User: The target is a tail fiber protein. Where does the minibinder sit on it?

Target: MAQYDIPLSQVPNQFFTTSLNGVTWAITLETRLNNLYISLSNNNDGDVLLNRICLNRTYLGHGFIFVDIDGNDDPEYTGLGTRYLLIWTDEI

Starting binder: QKSSLKVSNYTEKSLKKAFKEAIKLLKEKFPKRFKHLTDKEAEDMYNLIKKQFRKISKRSRKQMVETLLEEIEKAEKGEPPPKNLTFHFAIDYD

Backbone model:
Amino acid sequence: MAQYDIPLSQVPNQFFTTSLNGVTWAITLETRLNNLYISLSNNNDGDVLLNRICLNRTYLGHGFIFVDIDGNDDPEYTGLGTRYLLIWTDEI
Amino acid sequence: QKSSLKVSNYTEKSLKKAFKEAIKLLKEKFPKRFKHLTDKEAEDMYNLIKKQFRKISKRSRKQMVETLLEEIEKAEKGEPPPKNLTFHFAIDYD
């Protein structure tokens, strides 16, 4: 079993690459009108998710989920990595 | 011009040079963390970074190259990286 808390920056827009359990992912987080949107891609499958709104405890597929650890609010950039965690796991 | 690694333009060639230097330094400075990092894994990550680089404006391309130069500087100072190979690019949109 593997679970990763993905490190995030507290900025409105970011692109990062990270390796998770042998798969390399490219992830984009974008803020629009106080909502956070995620895009996911990898080398095997290409763009698997484009501009999906990030909602608390709502599964994004491919092992990804955002969680508000302090309440029941949807993620926004000022709390990324501290209050709003992006979690990856192979058990979903 | 801006670091020990000289970049005069923010091109794909500069991006690749900065990425390769960052990987080299991470392996040198943190060998226990990255002893299993293969050339294929690094190349796969570069290809994802390159794909994003090709999609964005010249301004954002500058930011991506400068981020890698900053990662080189952090590695030179011995600042520990995340356990998984990760590169974060804060990109400003107009």

Advisor: On a patch of β-strands and neighbouring loops. The binder's strand pairs with the target strand around F15 and T17, while its second helix lies across target T24, W25 and A26. All structures and binding outcomes here come from computation, not experiment.

User: Is I49V+P82L a gain or a loss for binding?

Advisor: Seemingly a large loss, as predicted, so the start remains the baseline. Binder I49 rests against target T17, which the shorter valine only grazes, and L82 gives up proline's contact with target P7. Binder L85 also loses its backbone hydrogen bond to target S19. Either mutation could be responsible.

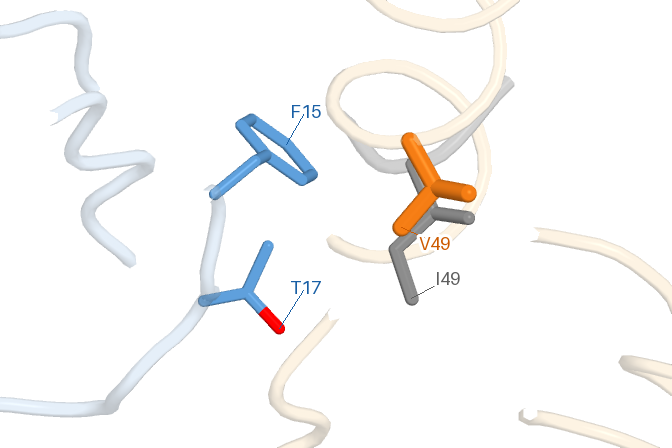
I49V beside target F15 and T17, with the old side chain gray, the new orange and target residues blue. Here and below, any dashes link polar atoms that lie close in one sampled model; a bond that most other predictions lack is treated as absent in the text.

User: Is binding increased, decreased or unchanged by H88N+A90P?

Advisor: Increased in the prediction, making this the baseline. Binder H88 hydrogen-bonds to the backbone of target P7; N88 instead bonds to target S9 and Q14, still lying against F16. P90 adds only a light touch on target Q14. The compact amide plausibly suits these polar neighbours, though proline's rigidity may also contribute.

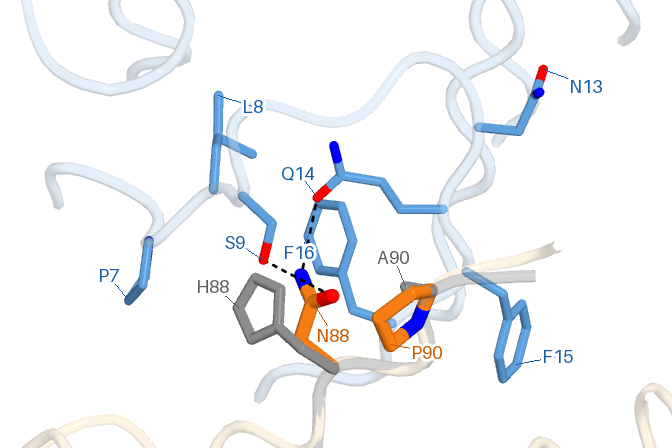
H88N+A90P with target residues including P7, S9, Q14 and F16.

User: Is T86I+N88A a stronger binder than the baseline?

Advisor: No, it is predicted to be far weaker. Neither new side chain can hydrogen-bond, so T86's bond to target T18 and N88's bonds to target S9 and Q14 disappear, leaving only glancing contacts. This stretch appears to need polar partners.

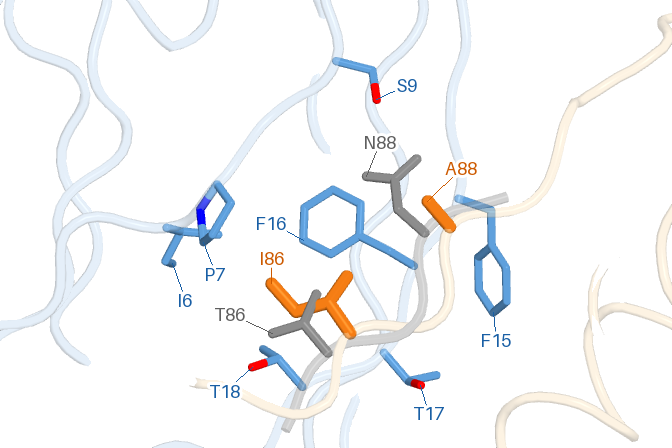
T86I+N88A with target residues including S9, F16 and T18.

User: Would L85G bind any differently?

Advisor: Yes, more weakly, by prediction. The backbone bond to target S19 shifts from binder position 85 to N84, and glycine merely brushes target T17 and T18. Added loop flexibility may outweigh a new bond from binder E41 to target S19.

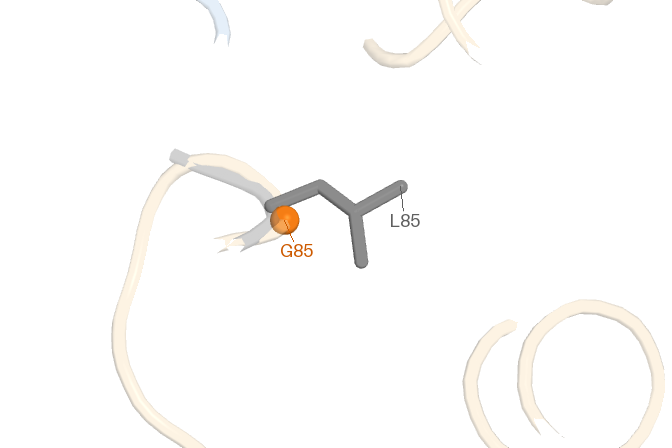
L85G, with no target residue close enough to draw.

User: Is complex formation favoured or disfavoured by L48F?

Advisor: Favoured in the model, and this design becomes the baseline. Phenylalanine keeps leucine's contacts with target T24, W25, A26, N42 and N43, and adds S41. The broad ring probably covers this patch more fully, although binder K51 loses its salt bridge to target D47.

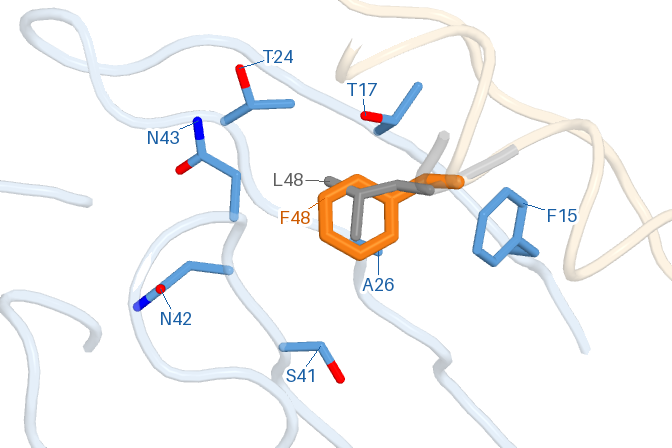
L48F with target residues including T24, A26, S41 and N43.

User: Is D44W+N84T a gain or a loss?

Advisor: A large predicted loss. Tryptophan trades D44's hydrogen bond to target N43 for packing on the patch that binder F48 occupies, and F48 loses target T24 and S41. The rings may compete. T84 keeps target L20 and adds Y4 and a bond to T18, but its effect cannot be separated.

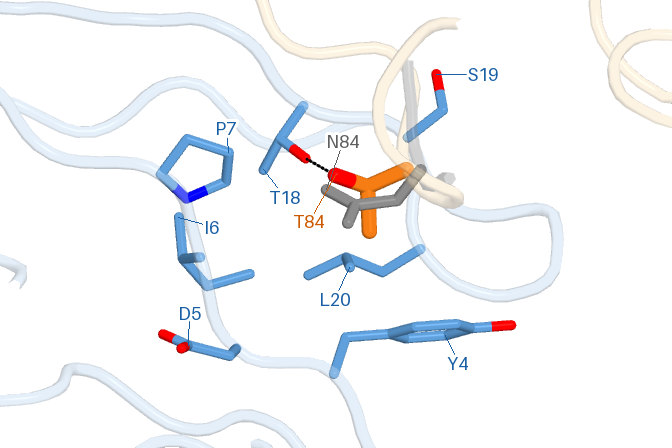
N84T with target residues including Y4, T18 and L20.

User: How would you classify binding with Q52W+F89Y?

Advisor: Decreased, according to the prediction. Both positions keep their contacts with target F15, and W52 also reaches target T28. However, binder L85 and N88 lose their bonds to target S19 and S9 respectively, suggesting that extra bulk disturbs the strand's seating.

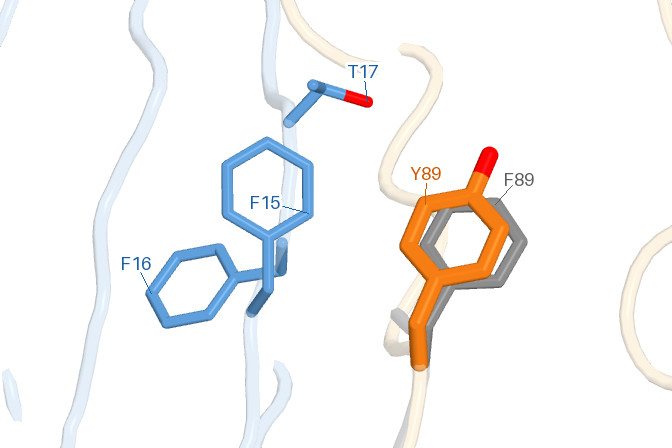
F89Y beside target F15, F16 and T17.

User: Is I49L+L85K stronger than the baseline?

Advisor: No, far weaker as modelled. L49 keeps target T17 and adds F15, but K85 loses the backbone bonds that leucine makes to target T18 and S19. Lysine has the same backbone groups, so the loop presumably shifts.

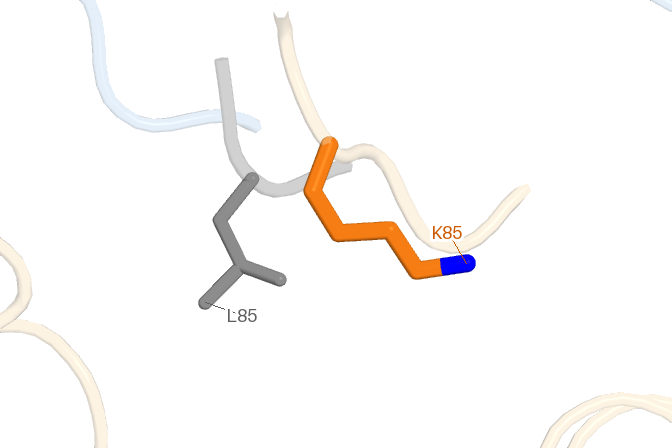
L85K, with no target residue near enough to show.

User: Would L37F change how the binder binds?

Advisor: Essentially no change is predicted, so the baseline stays. Binder L37 sits in a loop without steady target contact, and phenylalanine only skims target S19, probably too lightly to matter.

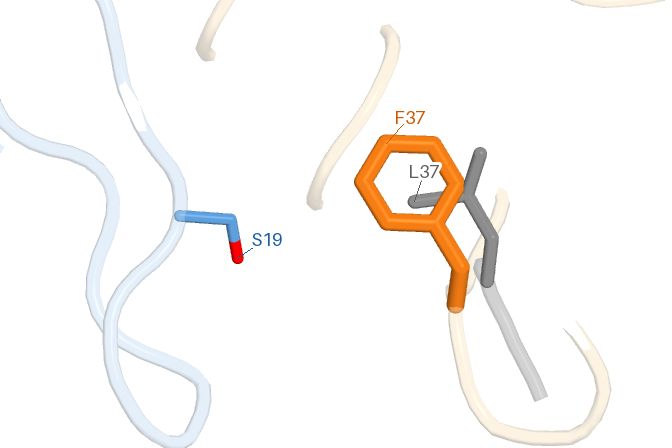
L37F beside target S19.

User: Does M64L+P90G+I91M favour or disfavour the complex?

Advisor: It strongly disfavours it in the model. L64, in the third helix, loses a faint contact with target F15, and G90 one with Q14. M91 keeps the backbone bond to target N13 but no longer packs against it. Replacing rigid proline and branched isoleucine with flexible residues may loosen the strand's end.

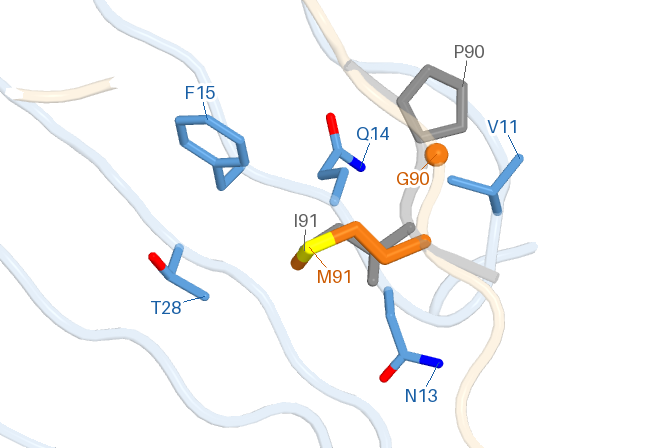
P90G+I91M with target residues including N13, Q14 and F15.

User: Does I49Y+F89K bring a gain or a loss?

Advisor: A large computed loss. In the baseline, I49 meets target T17 and F89 lies against target F15. The variant cannot be placed reliably, so its contacts are unknown; crowding from tyrosine or a charge beside that nonpolar ring are possible causes.

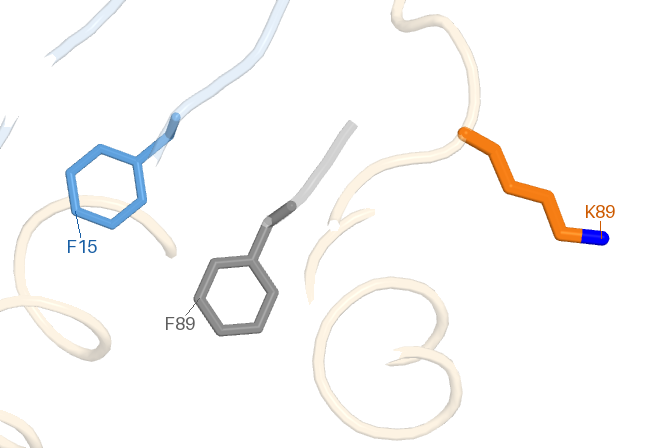
F89K near target F15, with the variant laid onto the baseline's pose.

User: Does T67I increase binding, decrease it or leave it unchanged?

Advisor: Predicted binding is about unchanged, and the mutation is not kept. Neither side chain at this third-helix position steadily touches the target.

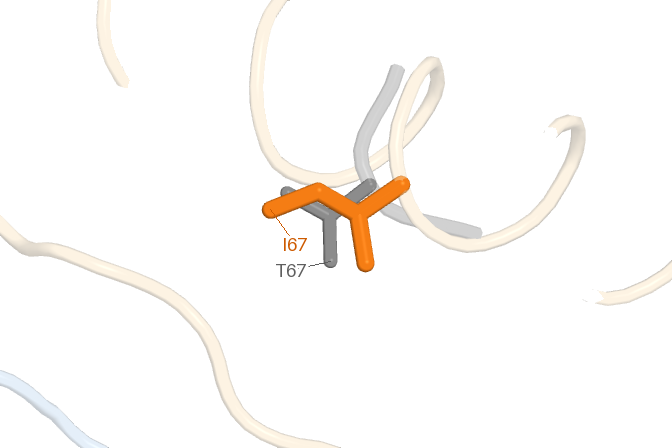
T67I, with no target residue within drawing range.

User: Does P82V+N88Q+F89Y make a stronger binder?

Advisor: No, a far weaker one is expected. V82 loses target P7. Q88 abandons asparagine's bonds to target P7, S9 and Q14 and rests on V11, while Y89 loses the backbone bond to target F15. The larger side chains may pull the strand out of alignment, but no single mutation is isolated.

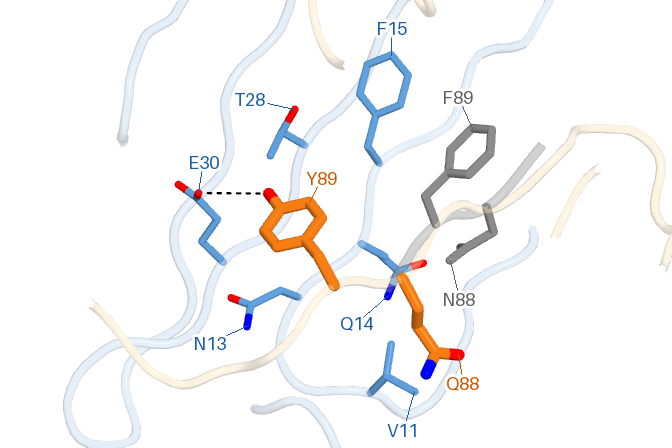
N88Q+F89Y near target V11, Q14 and F15, with the old binder laid onto the new pose.

User: Would M45L bind differently from the baseline?

Advisor: Yes, far more weakly in the prediction. From the second helix, methionine spans target T17, T18 and T24, whereas leucine misses T18. Both are hydrophobic, so the longer, unbranched shape probably matters.

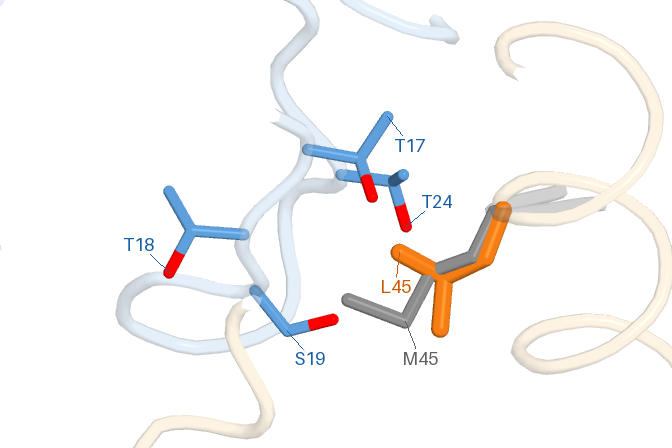
M45L beside target T17, T18, S19 and T24.

User: Is the complex favoured or disfavoured by K27R+F34M+L37F?

Advisor: Favoured, as computed, so this becomes the baseline. Binder positions 27 and 34 make no steady target contact before or after, F37 just grazes target S19, and binder M45 loses target T24. The contacts do not explain the gain, and L37F alone makes little difference.

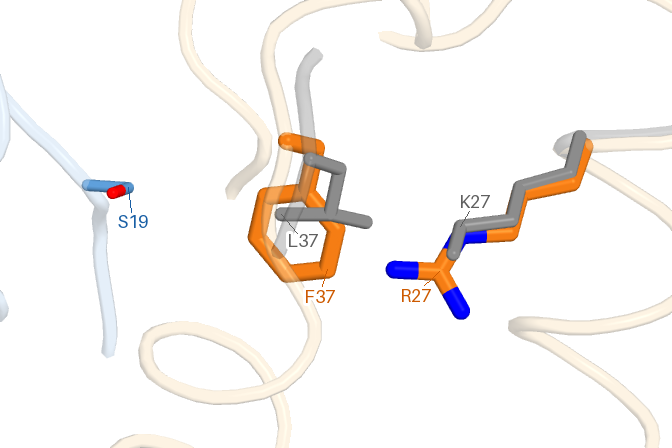
K27R+L37F, with target S19.

User: On this baseline, is T67I a gain or a loss?

Advisor: Seemingly neither; the prediction is a wash, and T67 stays. Again, neither threonine nor isoleucine engages the target.

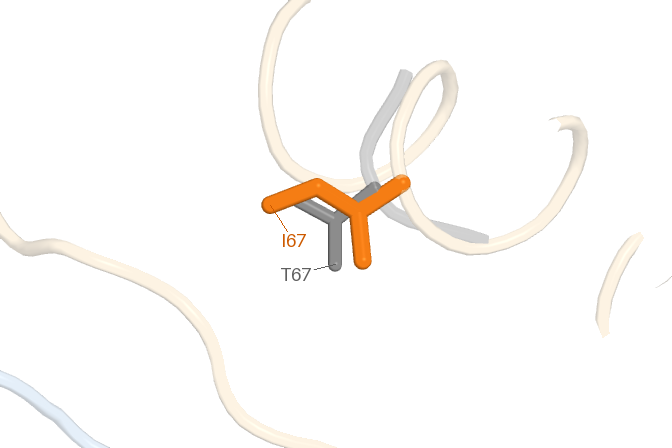
T67I, with no target residue close enough to appear.

User: Which design is best overall, and what does this target want?

Advisor: The best carries K27R+F34M+L37F+L48F+H88N+A90P and is predicted to bind far better than the start, with a confidently modelled interface.

Its sequence: QKSSLKVSNYTEKSLKKAFKEAIKLLREKFPKRMKHFTDKEAEDMYNFIKKQFRKISKRSRKQMVETLLEEIEKAEKGEPPPKNLTFNFPIDYD

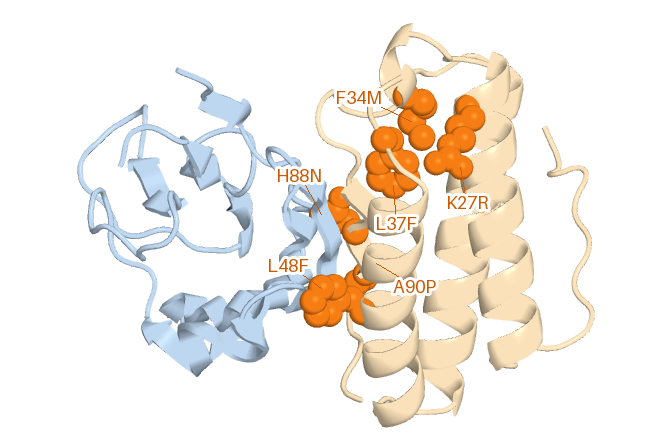
The whole final complex, with the target pale blue, the binder pale orange and side chains that differ from the start as orange spheres.

The predictions favour intact backbone pairing, with binder L85, F87, F89 and I91 bonded to target S19, T17, F15 and N13 respectively. Between them belong small polar side chains: T86 for target T18, and N88 for target Q14 and the P7 backbone. Binder P82 packs against target P7 at one end, and Y93 bonds to target E30 at the other.

On the second helix, they favour an aromatic F48 over target T24 to A26 and S41 to N43, a long, unbranched M45 reaching target T18, and a small polar D44 bonding to target N43. They count against glycine at binder position 85 and leucine at 45. Judging from combined mutations only, they also discourage a second large ring beside F48, removing the polar groups at 86 and 88, replacing F89, or making the strand's end more flexible.